# Mutating a nanobody against a KilA-N DNA-binding domain-containing protein

The target was a KilA-N DNA-binding domain-containing protein from Gammaproteobacteria.

Target sequence: MASVDPIPFAGEQTLSLRQIDELNGLAKGSSFRLFKTCEEELVEGRDFYWLNAELHAGFIDQLKREGRIYATTRNLVLLTRSGYEQIRIRSRS

Starting nanobody, numbered sequentially along the chain: QVQLQESGGGLVQPGGSLRLSCAASGFTVGSYAMNWVRQAPGEGREWVSSISPGTDGTYYADSVKGRFTIARDNVKNTLYLLMDSLKSDDTAVYYCARLNRRSYPDEFATLSWGQGTQVTVSS

Predicted structure:
Amino acid sequence: MASVDPIPFAGEQTLSLRQIDELNGLAKGSSFRLFKTCEEELVEGRDFYWLNAELHAGFIDQLKREGRIYATTRNLVLLTRSGYEQIRIRSRS
Amino acid sequence: QVQLQESGGGLVQPGGSLRLSCAASGFTVGSYAMNWVRQAPGEGREWVSSISPGTDGTYYADSVKGRFTIARDNVKNTLYLLMDSLKSDDTAVYYCARLNRRSYPDEFATLSWGQGTQVTVSS
């Protein structure tokens, strides 16, 4: 059964890096580090959205209050289903 | 020096269309993530749409998806927002913004803003 509520953004269902850490039983920051290793192979708008803190401050603050992202988050990365699948594939190599 | 100048705003009836332009100078519009942001009277800024550098990936706020289209013309060095099916809720000053980073993600990226163009949707 799914254990997280996806975050609606730009007409898609997305997962935060915190939600991916929790979903996979990983330590805080694990999914961020994985994302960083393969980010240049991913396509913004297809695989992920990068939400600038100034442009999206209210949305980011709400997600922090709801515990859906880490309180230390400045700029927010949201992965689409495609993006999540891509980082999972690359983590096996 | 980086400059962004919006134009194309105006008064339009509900259901109407407008094309906003953002003429860029001091940089190549295709090399940066470019954004449209709007601000209605008495409200905070609301992100509207973005276009990715190099890949032309586009994405939109839920409130405008299906009605607005972001595009850029690298020859004219201009960003566009094509707005269709306009509603009174779309009334705002529209700003063009450049995200001042070229690689992802950048924890310290800043924004460069234009002066804005007024869009008023009224019967």

Nothing here was measured; every structure and every effect on binding is a prediction.

## 1. Glu107→Pro

Glu107→Pro, in the nanobody's CDR3, was predicted to diminish binding relative to the starting design. The backbone of Glu107 had hydrogen-bonded to target Arg74 and Asn75, whereas the mutant could not be placed reliably on the target. Proline has no amide hydrogen and restricts the backbone, so it may have disrupted that arrangement. The starting design remained the running best.

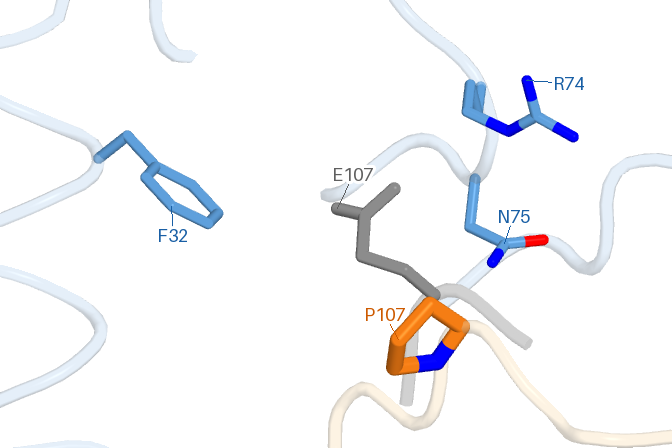
Glu107→Pro beside target Phe32, Arg74 and Asn75, with the old side chain in gray, the new one in orange and target residues in blue. Each close-up shows one of several predicted models, with close polar atoms joined by dashes; the description keeps to bonds found in a majority of the models.

## 2. Asp106→Pro and Ala109→Met

Together, the CDR3 mutations Asp106→Pro and Ala109→Met were predicted to diminish binding. Asp106 had only grazed target Trp50 and Asn75, and Ala109 had brushed target Trp50 and Asn52. The mutant gave no trustworthy complex. A stiffened loop or a crowded methionine could have been responsible, but the two effects could not be separated.

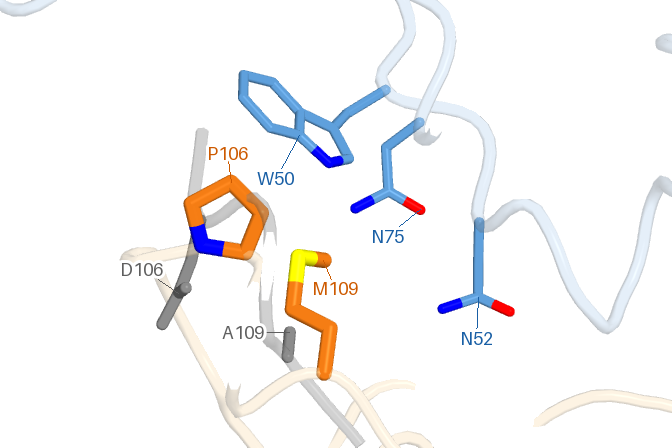
Asp106→Pro and Ala109→Met with target Trp50, Asn52 and Asn75.

## 3. Tyr59→Asn

Predicted binding diminished with Tyr59→Asn in CDR2. The tyrosine had rested against target Gly45 and Tyr49, and without it the nanobody's position became uncertain. A short, polar asparagine probably could not cover the surface that the broad ring had occupied.

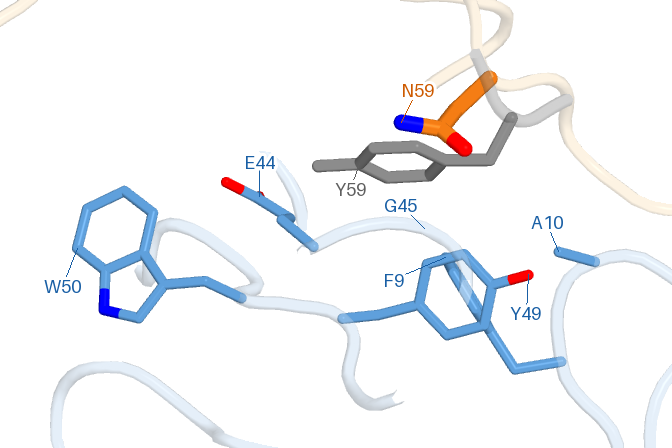
Tyr59→Asn among target Phe9, Ala10, Glu44, Gly45, Tyr49 and Trp50.

## 4. Leu99→Trp and Asp106→Val

A mutant combining Leu99→Trp and Asp106→Val in CDR3 was predicted to diminish binding sharply. Leu99 had sat against target Trp50 and Asn52, while Asp106 had made only glancing contact. No dependable binding mode emerged. Tryptophan may have been too large for the leucine's space, and the branched valine may have distorted the loop, but neither could be blamed alone.

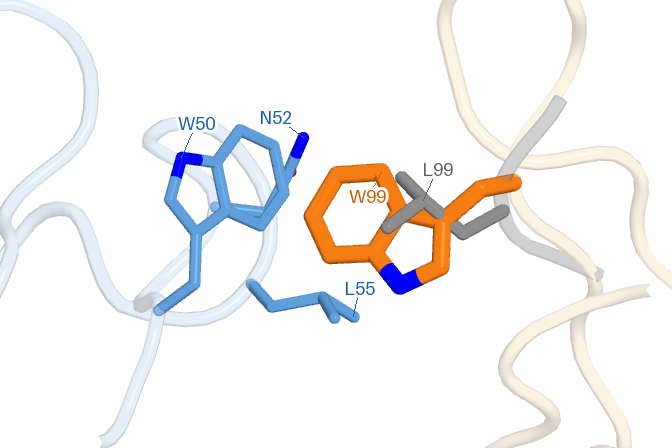
Leu99→Trp overlaid on the earlier design's pose, with target Trp50, Asn52 and Leu55.

## 5. Tyr104→Asp

The CDR3 mutation Tyr104→Asp was predicted to diminish binding. Tyr104 had formed a hydrogen bond with target Glu44; the mutant's contacts were too uncertain to read. Aspartate has a much shorter reach and would bring a negative charge toward an acidic partner, both plausible reasons for the loss.

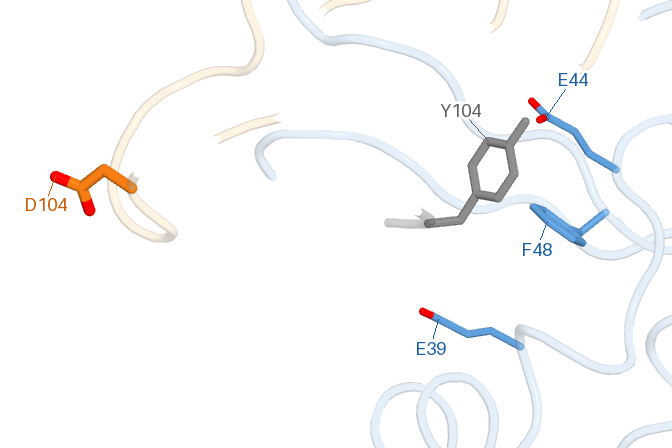
Tyr104→Asp superimposed on the earlier design's pose, near target Glu39, Glu44 and Phe48.

## 6. Asp106→Phe

On its own, Asp106→Phe was predicted to diminish binding greatly. The aspartate's light contact with target Trp50 and Asn75 did little to explain so large an effect, and the mutant had no reliable placement. This part of CDR3 may have needed a small or polar residue to keep its shape.

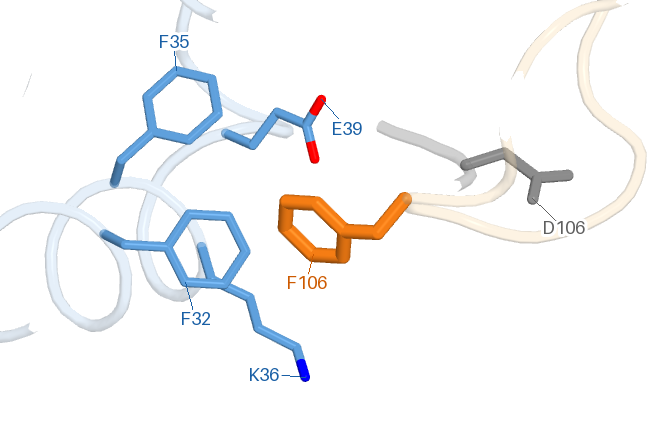
Asp106→Phe with target Phe32, Phe35, Lys36 and Glu39.

## 7. Ser52→Ile

In CDR2, Ser52→Ile was predicted to boost binding. Serine had made no consistent contact with the target, while isoleucine leaned against target Glu44. Although glutamate has a charged tip, its methylene groups offer a surface for a hydrophobic neighbour. The nanobody's Tyr104 also gained packing against target Glu39 and Phe48, so some of the benefit may have come through CDR3. This mutant became the running best.

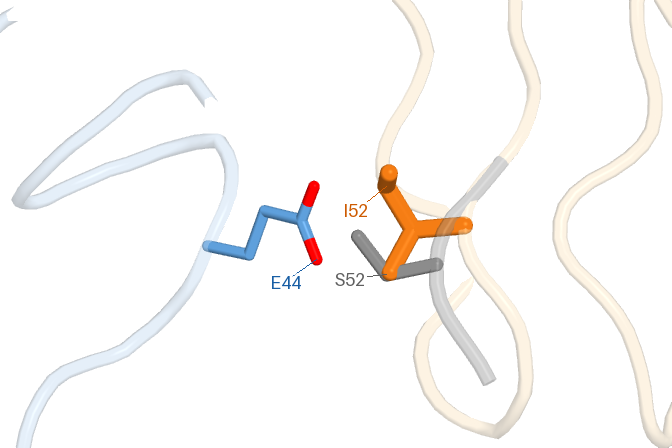
Ser52→Ile next to target Glu44.

## 8. Tyr59→His

Tyr59→His was predicted to diminish binding compared with the new running best. There, the CDR2 tyrosine had lain against target Phe9, Ala10 and Tyr49. Histidine kept Tyr49 and touched target Gly45 but lost the other two, and an added contact between nanobody Pro105 and target Val77 did not compensate. As with asparagine, a smaller side chain seemed to cover this patch less well, and tyrosine stayed.

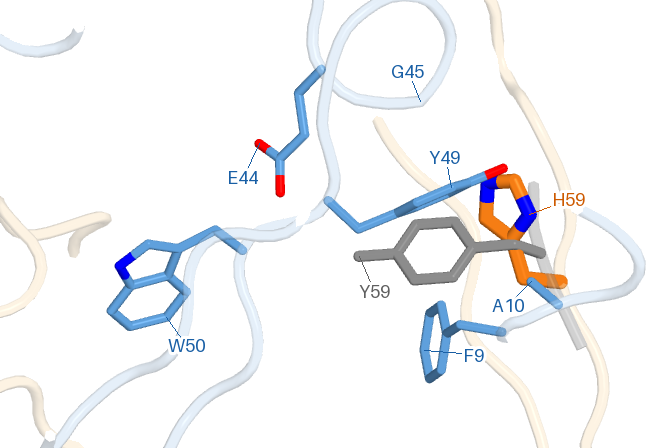
Tyr59→His among target Phe9, Ala10, Glu44, Gly45, Tyr49 and Trp50.

## 9. Arg101→Lys

The charge-preserving CDR3 mutation Arg101→Lys was predicted to diminish binding. In the running best, arginine had formed a salt bridge with target Glu44 and rested on target Trp50. Lysine held neither contact. Nanobody Tyr104 also lost its packing against target Glu39 and Phe48, although nanobody Ala109 picked up Trp50. Positive charge alone was apparently insufficient, perhaps because arginine's flat guanidinium group suits both a carboxylate and an aromatic ring.

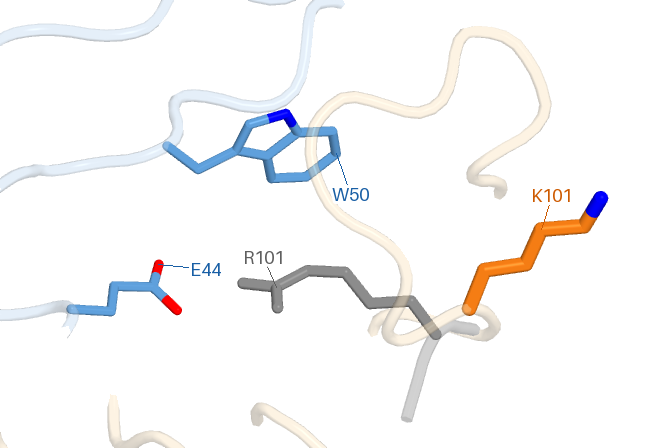
Arg101→Lys with target Glu44 and Trp50.

## 10. Leu111→Val

Shortening a side chain late in CDR3, Leu111→Val, was predicted to boost binding. Both residues nestled against target Glu54 and Leu55, so the differences lay nearby. The backbone of nanobody Ala109 gained a hydrogen bond to target Asn52, and framework Trp113 regained the packing on Glu54 seen in the starting design. The smaller valine may have let its neighbours settle closer. Val111 joined Ile52 in the running best.

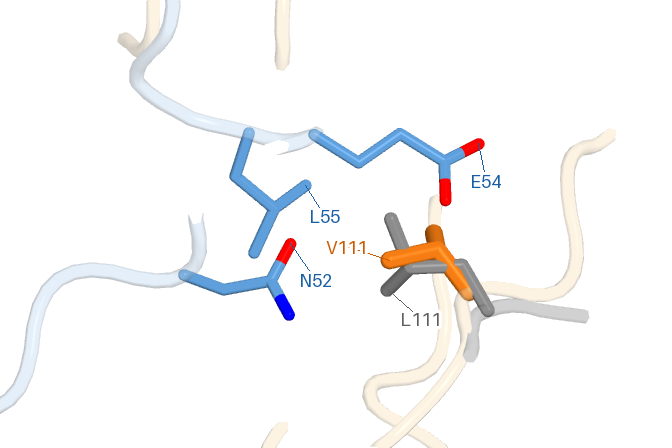
Leu111→Val beside target Asn52, Glu54 and Leu55.

## 11. Ala97→Asp

At the base of CDR3, Ala97→Asp was predicted to diminish binding severely. Alanine had just reached target Leu55, and no credible complex was obtained with aspartate. A charge in this probably sheltered spot, next to a hydrophobic target residue, would be costly to strip of water and might also unsettle the loop.

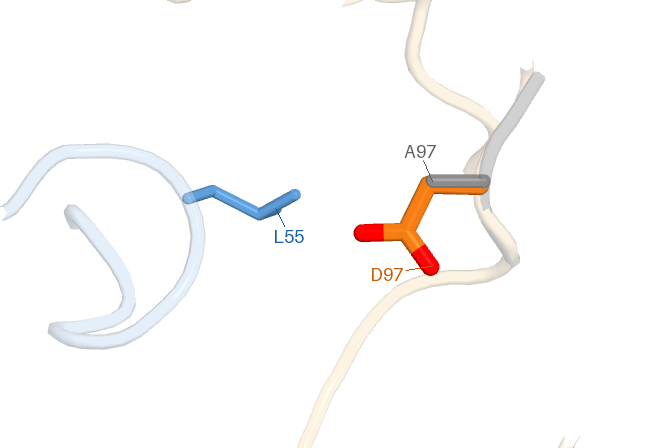
Ala97→Asp overlaid on the earlier design's pose, near target Leu55.

## 12. Arg101→Phe

With Arg101→Phe, predicted binding diminished. Phenylalanine could not replace the salt bridge to target Glu44, and it did not keep the contact with target Trp50 either. Its CDR3 neighbours engaged instead: Arg102 paired with target Glu39 and touched Trp50, and Ser103 hydrogen-bonded to target Asn75. These additions apparently fell short of what Arg101 had supplied.

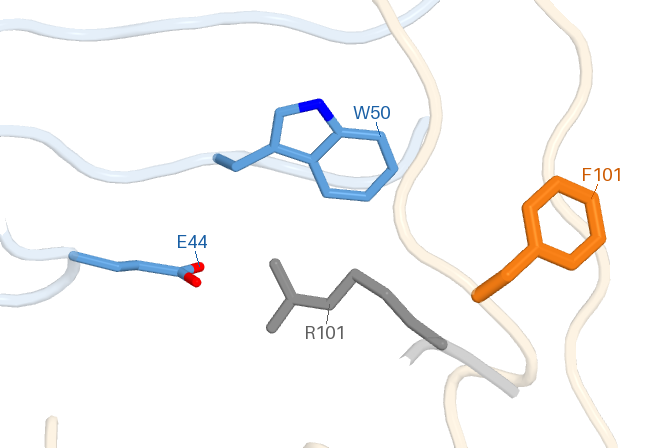
Arg101→Phe with target Glu44 and Trp50.

## 13. Val111→Tyr

Val111→Tyr was predicted to diminish binding by a wide margin. Valine had fitted against target Glu54 and Leu55, whereas the tyrosine mutant found no convincing position. With valine ahead of leucine and tyrosine far behind valine, the simplest inference was that this site had little room.

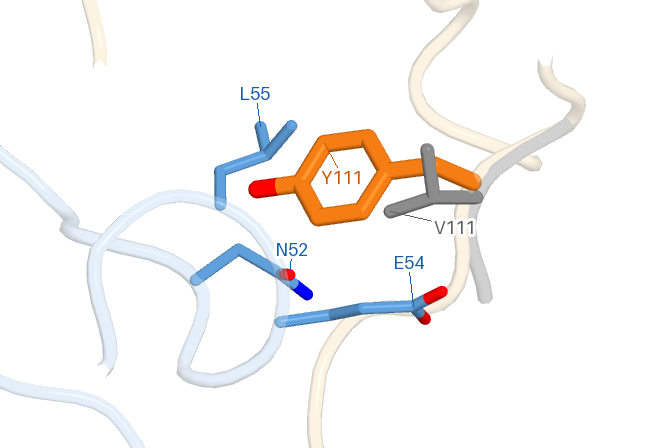
Val111→Tyr superimposed on the earlier design's pose, with target Asn52, Glu54 and Leu55.

## 14. Arg101→Lys and Phe108→Tyr

Pairing Arg101→Lys with Phe108→Tyr in CDR3 was predicted to diminish binding. Phe108 had only skimmed target Arg74 and Asn75, while tyrosine lay against Arg74 and hydrogen-bonded to target Glu54. Lysine again lost target Glu44 and Trp50, though nanobody Arg102 reached the latter. Since Arg101→Lys had already been unfavourable alone, it was the likelier cause, and the value of Tyr108 by itself remained unknown.

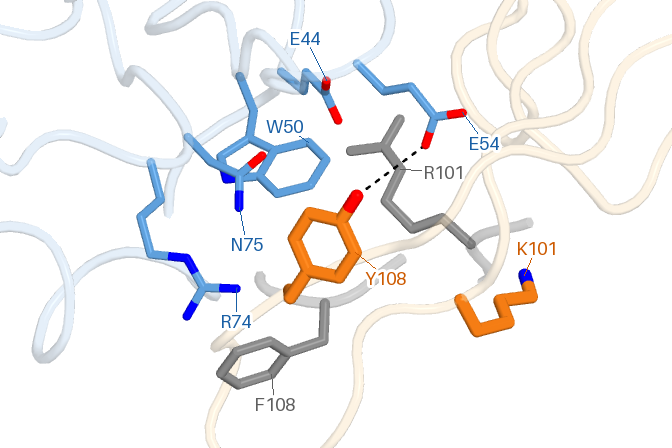
Arg101→Lys and Phe108→Tyr with target Glu44, Trp50, Glu54, Arg74 and Asn75.

## 15. Leu99→Val

Leu99→Val left predicted binding essentially unchanged. Valine kept the contact with target Trp50 but no longer reached target Asn52, while nanobody Pro105 gained packing against target Phe35. A smaller aliphatic residue thus seemed tolerable here, without any clear advantage. The running best kept Leu99.

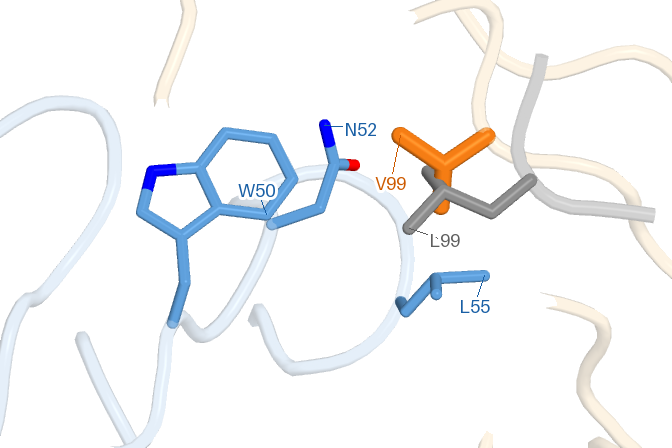
Leu99→Val near target Trp50, Asn52 and Leu55.

## 16. Pro105→Thr

In the middle of CDR3, Pro105→Thr was predicted to boost binding. Proline had sat on the target's strand residues Phe48 and Trp50; threonine instead met its helical residues Phe32 and Lys36. Nanobody Tyr104 gained packing against target Phe35 and Glu44, plus a hydrogen bond to Glu44.

The cost was the loss of backbone hydrogen bonds from nanobody Glu107 to target Asn75 and from nanobody Ala109 to target Asn52. Removing proline's constraint may have let the loop fit the helix better. Thr105 was carried into the running best.

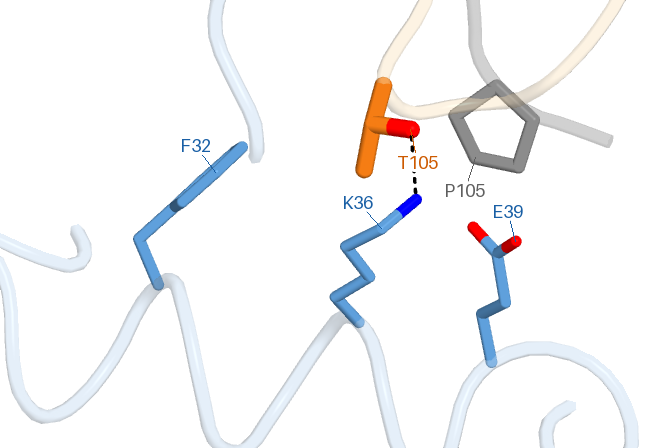
Pro105→Thr with target Phe32, Lys36 and Glu39, the earlier nanobody overlaid on the new pose.

## 17. Gly57→Ile and Thr105→Tyr

Combining Gly57→Ile in CDR2 with Thr105→Tyr in CDR3 was predicted to boost binding. Gly57 had lacked a stable partner, whereas isoleucine touched target Gly45. Tyr105 kept target Phe32 and Lys36 and added Phe35 and Glu39, plausibly because its large ring could span adjacent turns of the helix.

Elsewhere, nanobody Tyr59 gained contact with Gly45 but lost a hydrogen bond to target Glu44, and nanobody Tyr104 gave up Phe35 and Glu39. Neither mutation was tested alone, so the credit belonged to the pair, and both entered the running best.

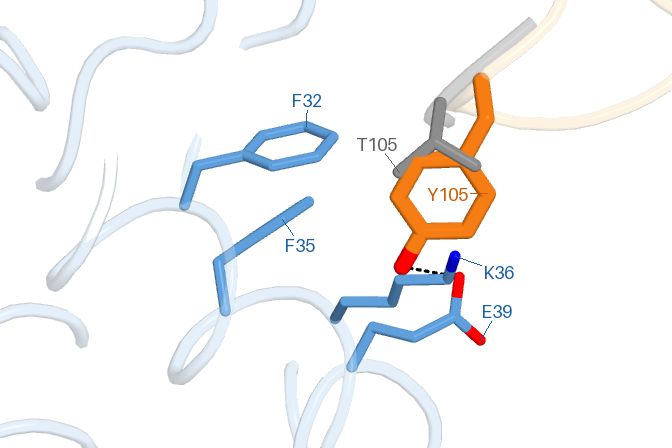
Thr105→Tyr beside target Phe32, Phe35, Lys36 and Glu39.

## 18. Leu99→Phe

The larger side chain of Leu99→Phe was predicted to diminish binding. Phenylalanine retained target Trp50 and Asn52 and even added Leu55. However, nanobody Tyr104 lost its hydrogen bond to target Glu44 and its packing against Glu44 and Phe48. The extra bulk may have displaced CDR3, trading a local gain for a greater loss further along the loop.

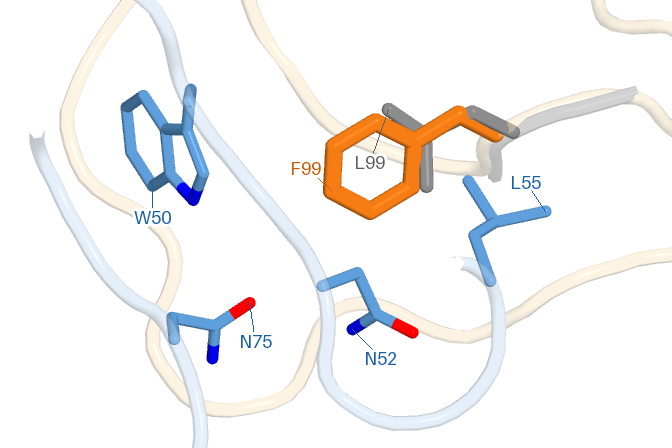
Leu99→Phe with target Trp50, Asn52, Leu55 and Asn75.

## 19. Ile57→Asn

Predicted binding was about the same after Ile57→Asn. Isoleucine's contact with target Gly45 gave way to a hydrogen bond from asparagine to the backbone of target Glu44. This target loop seemed to accept either a nonpolar or a polar partner, and the running best kept Ile57.

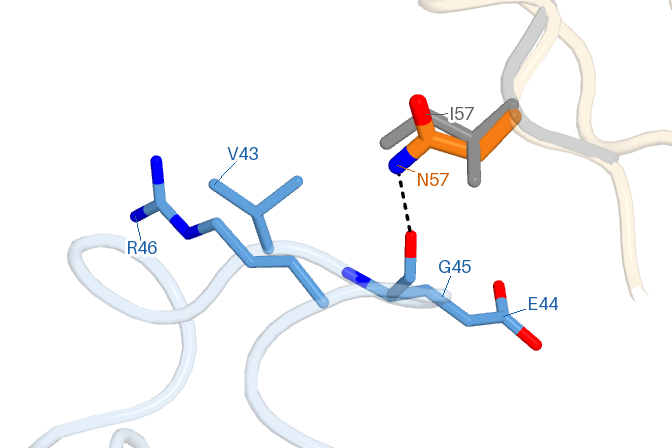
Ile57→Asn alongside target Val43, Glu44, Gly45 and Arg46.

## The best design and what this target wants

Mutant 17 was the best overall. Relative to the start it carried Ser52→Ile, Gly57→Ile, Pro105→Tyr and Leu111→Val, which together were predicted to boost binding greatly, with a confidently modelled interface.

Final sequence: QVQLQESGGGLVQPGGSLRLSCAASGFTVGSYAMNWVRQAPGEGREWVSSIIPGTDITYYADSVKGRFTIARDNVKNTLYLLMDSLKSDDTAVYYCARLNRRSYYDEFATVSWGQGTQVTVSS

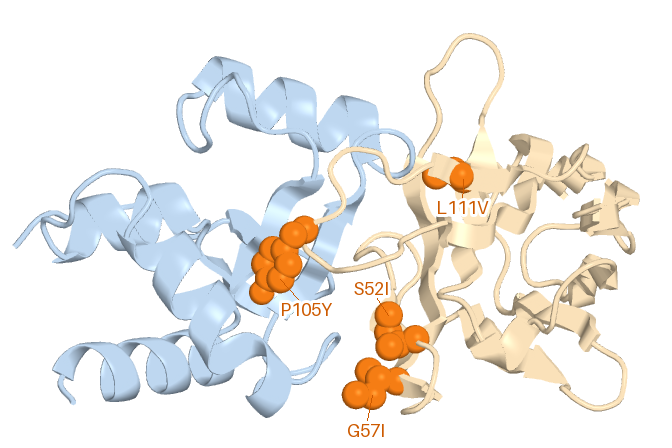
The whole final complex, with the target in pale blue, the nanobody in pale orange and side chains that differ from the start as orange spheres.

The predictions favoured an interface centred on target Glu44 and Trp50. Nanobody Arg101 and Tyr104 each engaged both, combining a polar bond to the glutamate with packing on the tryptophan. Aliphatic residues supported them: Ile52 against Glu44, and leucine or valine at position 99 against Trp50. Nanobody Tyr105 covered the target helix from Phe32 to Glu39, though its benefit was seen only together with the mutation at position 57, where isoleucine and asparagine proved comparable.

Around that centre, the predictions favoured tyrosine at nanobody position 59, against target Phe9, Ala10, Gly45 and Tyr49, and a compact valine at 111, beside framework Trp113 on target Glu54 and Leu55. In the final model, the backbone of nanobody Asp106 bonded to target Asn75, and nanobody Glu107 formed a salt bridge with target Arg74. Nanobody Asn35, Trp47, Asp62 and Lys65 also made contacts but were never varied.

On the nanobody, the predictions argued against aromatic bulk at 99, 106 and 111, aspartate at 97 or 104, proline at 107, smaller polar residues at 59, and lysine or phenylalanine in place of Arg101. They also favoured judging a mutation by the whole interface, since its neighbours' contacts often changed as much as its own.